The surface the binder has to cover is a mixed one: two helices and the loops beside them, offering greasy side chains with acidic ones close by, next to a flexible, positively charged N-terminal tail. It belongs to a bacterial HigA-family antidote protein, the antitoxin half of a toxin-antitoxin pair. The binder is a nanobody, which meets its target mainly through three loops, CDR1, CDR2 and CDR3. Every structure and every outcome described here is computed; none has been measured.

Target sequence: MPGKSKSRTTTSRGVVRRLPKKRPPTHPGEMLLEEFLQPMGISQSAFAQRLGVSYPRLNEIVNGHRSVTPDTALRLAQVLGMSADFWLGLQQDWDLWQAMHGDGAEEISRLEPIVHGGT
Starting nanobody sequence: QVQLVESGGGVVQPGRSLRLSCAASGSISSFPVIGWYRQAPGKQRELVASILVAKNIINYADSVKGRFTISRDNSKNTMYLQMNSLKPEDTAVYYCYAIKGVKDSSGRPVIYRYWGQGTQVTVSS

Folding the sequences together gives this model.
């Protein structure tokens, strides 16, 4: 029977501590590969040509080793029809997750907020 | 919420044709990707054909190239799959498929995948 599937990426506006902690968000390269290239049967080589970027640049993005820059996000928006804001939002979520779970995360969590009015 | 409803499936002899339709409750032109998948018994769901809507780029699985044609009619919010020269290995449940990027209630970018309920195509002598 047909199943309902949902692909998700997440970002938490204004509150870093409220970001999901159990699973990393989807890297924009993973989103590109799994939701566009693979389902549509488009090779990375062919897609790099359509984007006007080198194959290594695209491959590194797809493998999660290179960030989606504004230039790449604009190219993706033009070719795929998903806004540049969508792609940059995925990258932002990924970067925040990495920082929250990286070497400096414990030090950051101990920083004291500036007192908010009324406390 | 997007609803996708397939029709046009049935039982046909090898070499015959069928046309599948997928009616959408929203504007079909607003989806970045639309297409058809199929799932044969005991197999994983596989791509049949897709349209990258912004550039009207169409892609077909190798097993159907030259026999199947995907198309759309934006005025009817309907996508079609014309299936010619059908073979027994084309027997499957066929699903229409669309994706949409949205922001959820928290402003997060998410992809929603929409699937129809499926329509059975059986090719047998």
């Amino acid at each position: 029977m047909p199943g309902k599937s949902k692909s998700r990426t997440t970002t938490s506006r204004g509150v870093v501590r409220r970001l999901p902690k159990k699973r990393p968000p989807t890297h924009p390269g993973e989103m590109l590969l799994e939701e566009f290239l693979q389902p549509m049967g488009i090779s990375q080589s062919a897609f790099a040509q359509r984007l006007g970027v080198s194959y290594p640049r695209l491959n590194e993005i797809v493998n999660g080793h290179r960030s989606v820059t504004p230039d790449t996000a604009l190219r993706l928006a033009q070719v795929l029809g998903m806004s540049a804001d969508f792609w940059l939002g995925l990258q932002q979520d990924w970067d925040l997750w990495q920082a929250m779970h990286g070497d400096g995360a414990e030090e950051i969590s101990r920083l004291e907020p500036i007192v908010h009015g009324g406390t | 919420q997007v609803q996708l409803v397939e029709s046009g499936g049935g039982v046909v002899q090898p070499g015959r044709s069928l046309r599948l339709s997928c009616a959408a409750s929203g504007s079909i032109s607003s989806f970045p990707v639309i297409g058809w998948y199929r799932q044969a018994p005991g197999k994983q769901r596989e791509l049949v054909a897709s349209i990258l809507v912004a550039k009207n780029i169409i892609n077909y699985a190798d097993s159907v190239k030259g026999r199947f044609t995907i198309s759309r009619d934006n005025s009817k919010n309907t996508m079609y799959l014309q299936m010619n020269s059908l073979k027994p290995e084309d027997t499957a449940v066929y699903y229409c498929y669309a994706i949409k990027g949205v922001k959820d209630s928290s402003g997060r970018p998410v992809i929603y995948r929409y699937w129809g309920q499926g329509t059975q195509v059986t090719v047998s002598s």

The starting nanobody is the first incumbent, and the prediction gives it no trustworthy placement on the target. Each trial below changes the incumbent of the moment.

What happens when CDR2 receives I51R and CDR3 receives R108Q? The pair is predicted to be damaging, so the incumbent stays. One mutation adds a positive charge and the other removes one. Neither the old nor the new side chains can be placed reliably against the target, so the contacts offer no explanation.

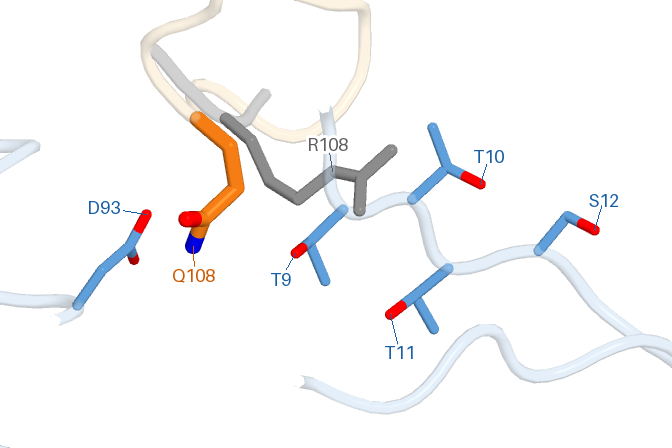
Close-up of R108Q near the target's Thr9, Thr10, Thr11, Ser12 and Asp93, with the old side chain gray, the new one orange and the target's residues blue. Each close-up shows one of several predicted models, with close polar atoms joined by dashes; the discussion ignores those that don't recur across predictions.

Does it help to combine I57V in CDR2 with I111Y and R113P in CDR3? This trial comes out behind in the prediction, and the incumbent is kept. The mutations trim one aliphatic side chain, swap another for an aromatic ring and replace a charged residue with proline. Again no dependable placement exists before or after, so the cause stays open.

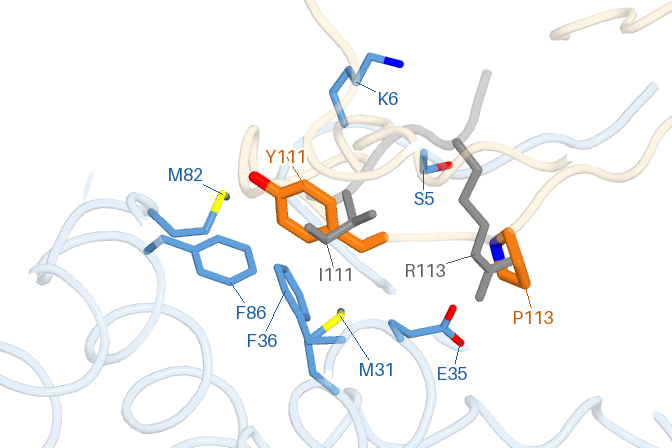
Close-up of I111Y and R113P near the target's Ser5, Lys6, Met31, Glu35, Phe36, Met82 and Phe86.

What do two conservative mutations do, V33I in CDR1 and K103R in CDR3? Together they outperform the incumbent in silico and replace it. A placement now emerges: the binder's Ile33 rests against the target's Phe36 and Met40, while Arg103 forms a salt bridge with Asp85 and a hydrogen bond to its backbone. Isoleucine's extra bulk suits a greasy patch and arginine suits an acid, which may be why the pair helps, though their shares cannot be separated.

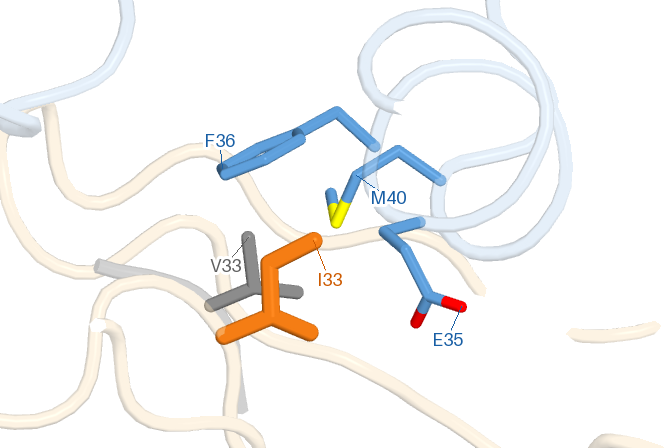
Close-up of V33I near the target's Glu35, Phe36 and Met40.

How does CDR3 respond to D104I, V110L and I111L, all aliphatic replacements? They are expected to reduce affinity, and the incumbent remains. Before the change, the binder's Ile111 nestles among the target's Met31, Glu35, Phe36 and Phe86, Val110 only grazes Phe86, and Asp104 has no lasting partner. Afterwards none of the three can be placed with confidence. Ile111 has the most contact to lose, but the trial does not show which mutation is responsible.

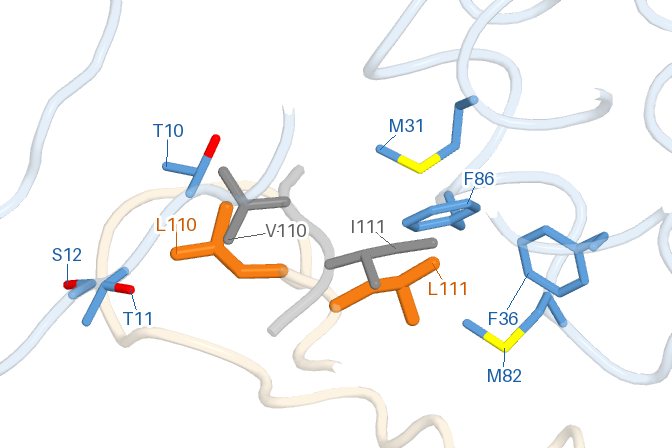
Close-up of I111L and V110L near the target's Thr10, Thr11, Ser12, Met31, Phe36, Met82 and Phe86.

What if two nonpolar CDR3 residues become polar or charged, through I99N and P109R? The pair is predicted to be strongly advantageous and becomes the incumbent. Ile99 had touched the target's Phe36; Asn99 instead hydrogen-bonds to the backbone of Glu35. Pro109 had lain on Phe86, Gly89 and Leu90; Arg109 keeps the first two, adds a salt bridge with Asp85, and its backbone hydrogen-bonds to Asp93. The binder also shifts, bringing its Leu52 onto Phe36 and its Arg108 to Arg23 and Pro25, while Arg103 lets go of Asp85. A likely reason is that a positive charge at position 109 suits this acidic patch, but Asn99 may contribute too.

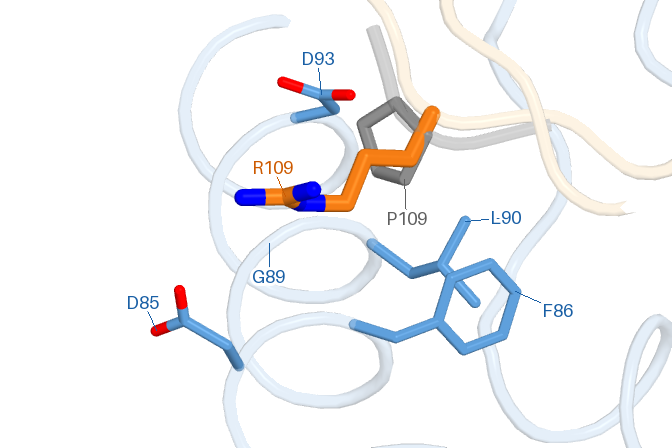
Close-up of P109R near the target's Asp85, Phe86, Gly89, Leu90 and Asp93.

Can CDR3 accept two new acids, S105E and Y112D? They are predicted to be tolerated, with no real change, so the incumbent is not replaced. Ser105 had merely brushed the target's Lys6, and Glu105 finds no lasting partner. Tyr112 had covered Thr9, Thr10 and Thr11, and Asp112 gives that up. In the shifted placement the binder's Arg109 gains a salt bridge with Asp93, which may offset the loss.

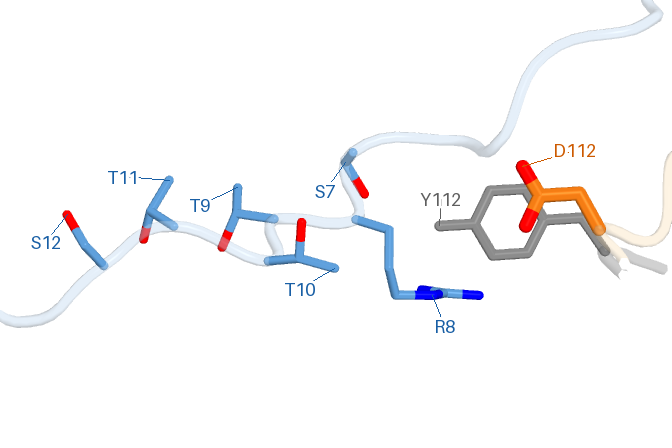
Close-up of Y112D near the target's Ser7, Arg8, Thr9, Thr10, Thr11 and Ser12.

What follows from S106D and R108I, which add one charge to CDR3 and remove another? Their combined effect is close to neutral in the prediction, and the incumbent stands. Asp106 only skims the target's Arg17, Arg18 and Leu19, where Ser106 had no steady contact. Arg108 had hydrogen-bonded to the backbone of Arg23 and lain on Pro25; Ile108 lies on Pro20, Pro25 and Asp93. Nonpolar contact may make up for the lost hydrogen bond.

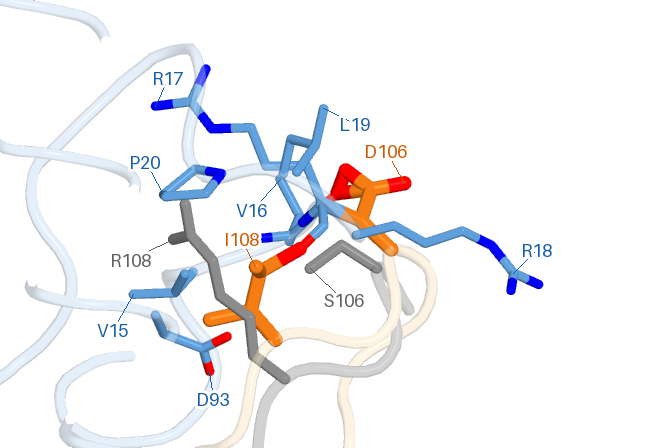
Close-up of R108I and S106D near the target's Val15, Val16, Arg17, Arg18, Leu19, Pro20 and Asp93.

Would a larger ring in CDR1 and a smaller polar group in CDR3, I33W with Y112N, serve the binder? The trial comes out far behind in the prediction, and the incumbent stays. Trp33 keeps Ile33's contacts with the target's Phe36 and Pro39 and adds Met40, but Asn112 loses the threonines that Tyr112 covered. The binder shifts, and its Ser50 loses a hydrogen bond to the backbone of Pro39 while Leu52 leaves Phe36. Tryptophan's bulk may push the neighboring loop away, although the trial does not isolate it.

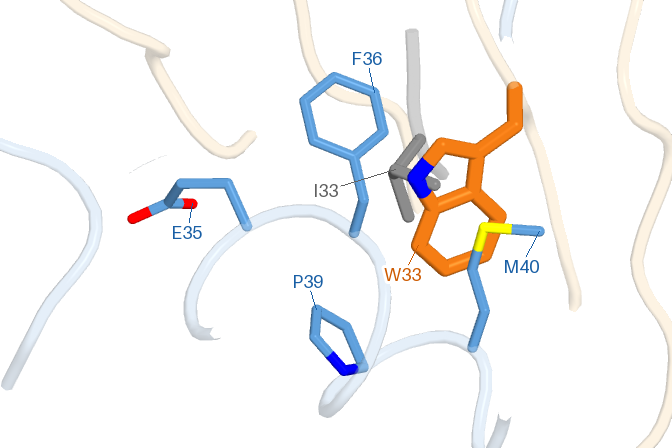
Close-up of I33W near the target's Glu35, Phe36, Pro39 and Met40.

What is the effect of S50A in CDR2 together with D104Y and Y112H in CDR3? The set underperforms in silico, leaving the incumbent in place. Ser50's hydrogen bond to the backbone of the target's Pro39 disappears, and Ala50 touches Met40 instead. Tyr104 does not keep Asp104's contact with Arg8, and His112 does not keep Tyr112's contacts with the threonines. Alanine cannot replace serine's hydroxyl, which may account for part of the loss.

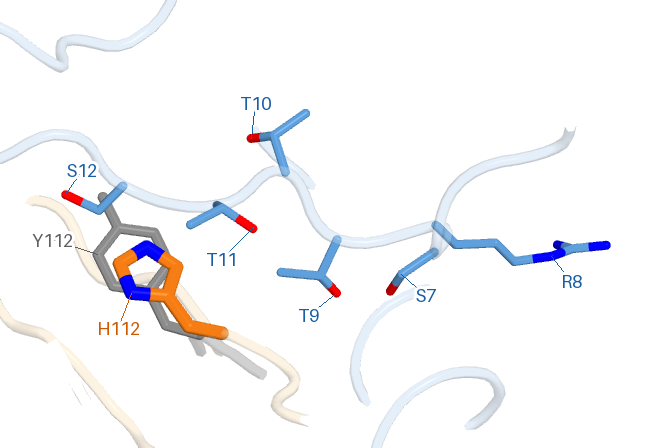
Close-up of Y112H near the target's Ser7, Arg8, Thr9, Thr10, Thr11 and Ser12.

If Leu52 in CDR2 becomes tyrosine and Tyr112 in CDR3 becomes threonine, L52Y with Y112T, is the gain in polarity useful? The pair is predicted to be severely damaging, so the incumbent is retained. On paper Tyr52 looks good: it keeps the target's Phe36, Met40 and Leu80 and adds a hydrogen bond to the backbone of Leu80. Yet the binder's Asn59 loses its hydrogen bond to the backbone of Met40, Lys55 leaves Val79, and Thr112 has no steady contact. The larger ring may disturb its neighbors, but the contacts do not settle the matter.

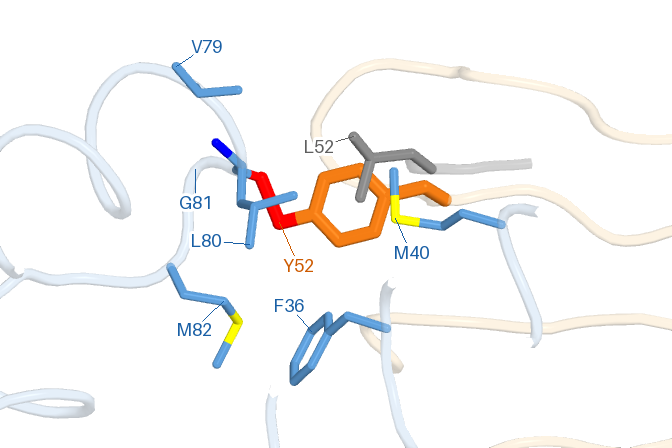
Close-up of L52Y near the target's Phe36, Met40, Val79, Leu80, Gly81 and Met82.

What happens when CDR3 takes on G101P, S105E and S106D at once? They are expected to enhance affinity, and the design carrying all three is the new incumbent. Pro101 reaches the target's Met82 and Phe86, where Gly101 had no lasting contact. Glu105 and Asp106 have no steady partner. Elsewhere the binder's Asn99 adds a hydrogen bond to Glu35's side chain, Ala54 meets Gly81 and Tyr112 meets Arg8. Proline's extra nonpolar surface is a plausible reason, but the acids' share is unknown.

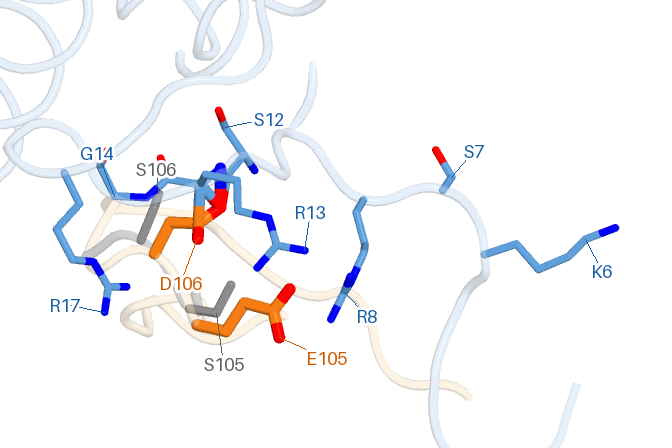
Close-up of S106D and S105E near the target's Lys6, Ser7, Arg8, Ser12, Arg13, Gly14 and Arg17.

Is a positive charge beside Glu35 an improvement, when N99R is tried along with D106E? The trial is predicted to be highly damaging, and the incumbent holds. Arg99 does form a salt bridge with the target's Glu35 and keeps the hydrogen bond to its backbone, while Glu106 only skims the basic stretch around Arg17. But the binder's Tyr112 leaves Arg8, and Arg113 no longer lies against Ser5 or Glu35. Arginine's size may cost more than its charge earns, though this remains a guess.

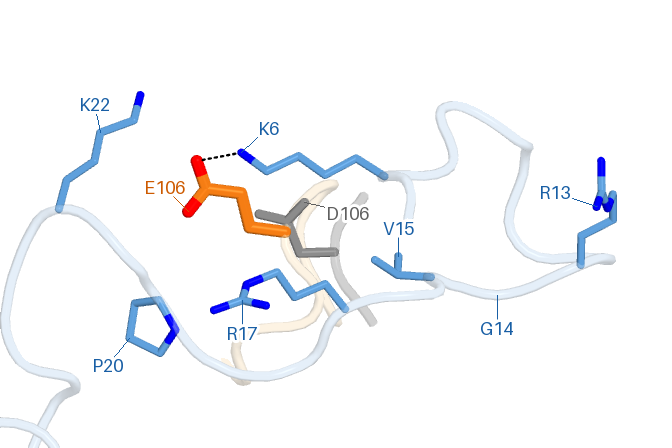
Close-up of D106E near the target's Lys6, Arg13, Gly14, Val15, Arg17, Pro20 and Lys22.

How does the acidic patch react when two neighboring CDR3 arginines are replaced, by R108D and R109Y? The double mutation comes out far behind in the prediction, and the incumbent is unchanged. Arg109 had a salt bridge with the target's Asp93 and a hydrogen bond to the backbone of Gly89. Tyr109 gains a hydrogen bond to Asp85 and touches Phe86, Gly89 and Leu90, but carries no charge. Asp108 sits near Asp93, like beside like. Losing positive charge here is the likely problem.

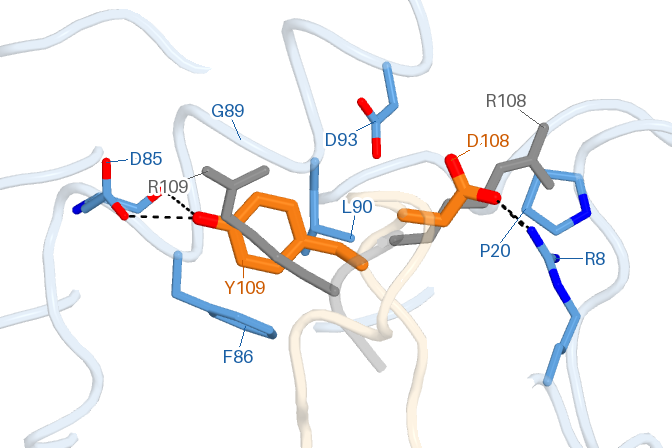
Close-up of R109Y and R108D near the target's Arg8, Pro20, Asp85, Phe86, Gly89, Leu90 and Asp93.

What do N59I in CDR2 and Y112E in CDR3 bring? They are expected to reduce affinity, and the incumbent stays. Ile59 still touches the target's Met40 but loses Asn59's hydrogen bond to its backbone. Glu112 trades Tyr112's contact with Arg8 for a salt bridge with Lys6. That new bridge evidently does not rescue the design; the missing hydrogen bond may be one reason.

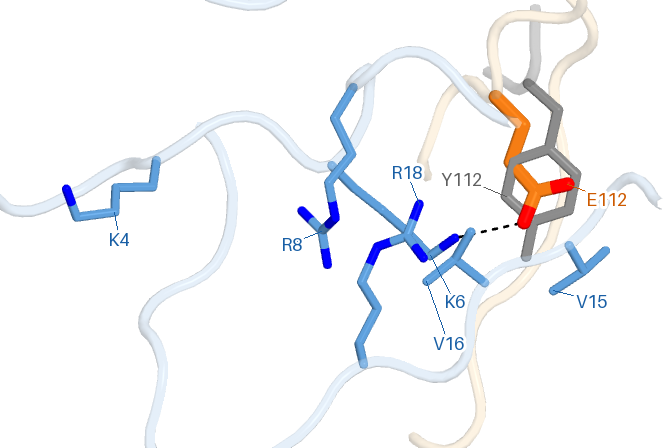
Close-up of Y112E near the target's Lys4, Lys6, Arg8, Val15, Val16 and Arg18.

Can CDR2 use a much larger side chain while CDR3 gains an acid, as in A54W with Y114D? The pair underperforms in silico, so the incumbent is kept. Trp54 touches the target's Met82 as well as Gly81, which Ala54 already met. Asp114, however, drops Tyr114's contact with Lys4, and the binder's Tyr112 and Arg113 lose contacts with Arg8 and Ser5. The weakened hold on the tail may outweigh what tryptophan adds.

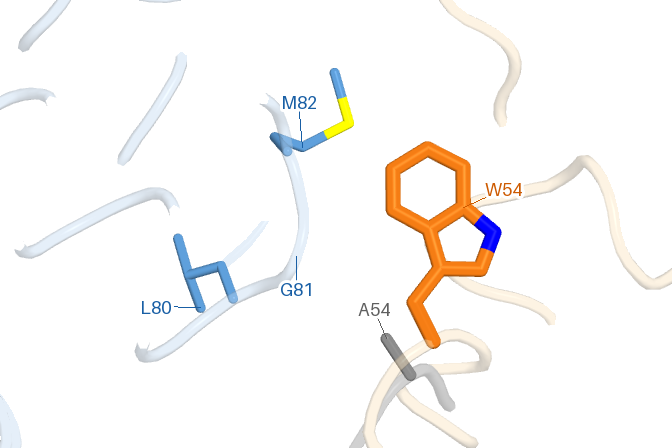
Close-up of A54W near the target's Leu80, Gly81 and Met82.

What if aromatic rings enter at both CDR1 and CDR3, through P32W and R109F? This is predicted to be severely damaging, and the incumbent survives. Trp32 keeps Pro32's contacts with the target's Phe36 and Met82 and adds Phe86. Phe109 also lies on Phe86, but gives up Arg109's salt bridge with Asp93 and its hydrogen bonds. A ring cannot replace the positive charge, which is probably a large part of the loss.

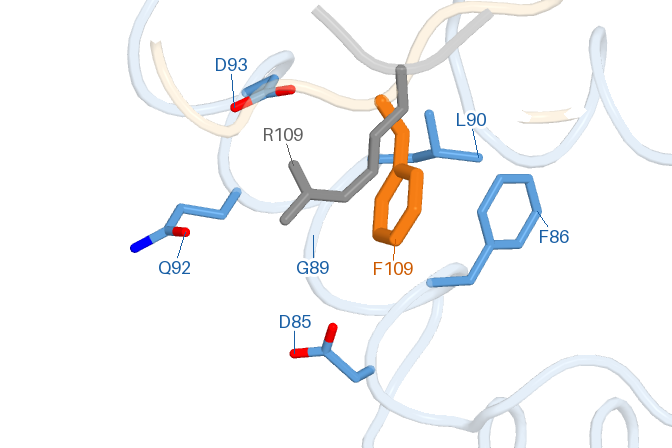
Close-up of R109F near the target's Asp85, Phe86, Gly89, Leu90, Gln92 and Asp93.

The overall best is therefore the incumbent formed by G101P, S105E and S106D, which also carries V33I, K103R, I99N and P109R. It is predicted to be far better than the starting nanobody, with a confident placement.

Final nanobody sequence: QVQLVESGGGVVQPGRSLRLSCAASGSISSFPIIGWYRQAPGKQRELVASILVAKNIINYADSVKGRFTISRDNSKNTMYLQMNSLKPEDTAVYYCYANKPVRDEDGRRVIYRYWGQGTQVTVSS

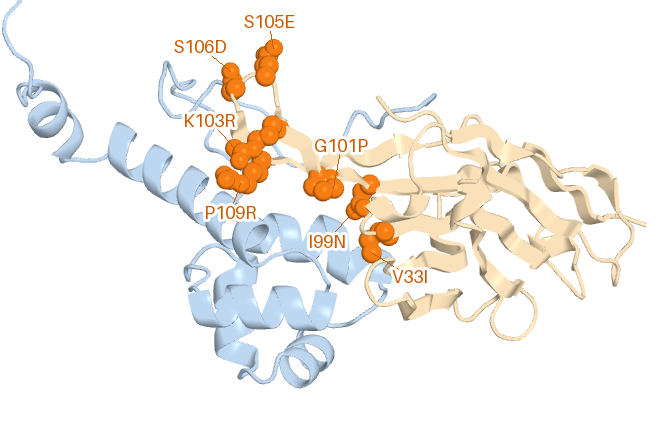
The whole final complex, with the target pale blue, the binder pale orange and the side chains that differ from the start shown as orange spheres.

What, then, does this target want from a binder? The predictions favor a positive charge at binder position 109, facing the target's Asp85 and Asp93: arginine arrives with a large gain, and both trials that replace it with an aromatic residue fall far behind, though each has a companion mutation. At position 99 they favor compact, polar asparagine beside Glu35 over the larger arginine, with the same caution.

The greasy patch around Phe36, Met40 and Phe86 favors fitted nonpolar side chains: Ile33, Leu52 and Ile111, with Pro101 a probable help. Enlarging position 33 or 52 to an aromatic residue accompanies large losses, even where contacts are added. Nearby, Ser50 and Asn59 supply hydrogen bonds to the target's backbone that their nonpolar replacements cannot, and small Ala54 looks safer than tryptophan.

Position 112 is less clear. Its tyrosine touches the N-terminal tail, yet aspartate is tolerated there in one pairing, so its losing trials may owe much to their partners. Position 108 accepts isoleucine in one pairing, but an acid there risks repulsion from Asp93. The broad advice is to match the acids with a well-placed positive charge, fill the greasy patch without overfilling it, and distrust a new contact that costs several old ones.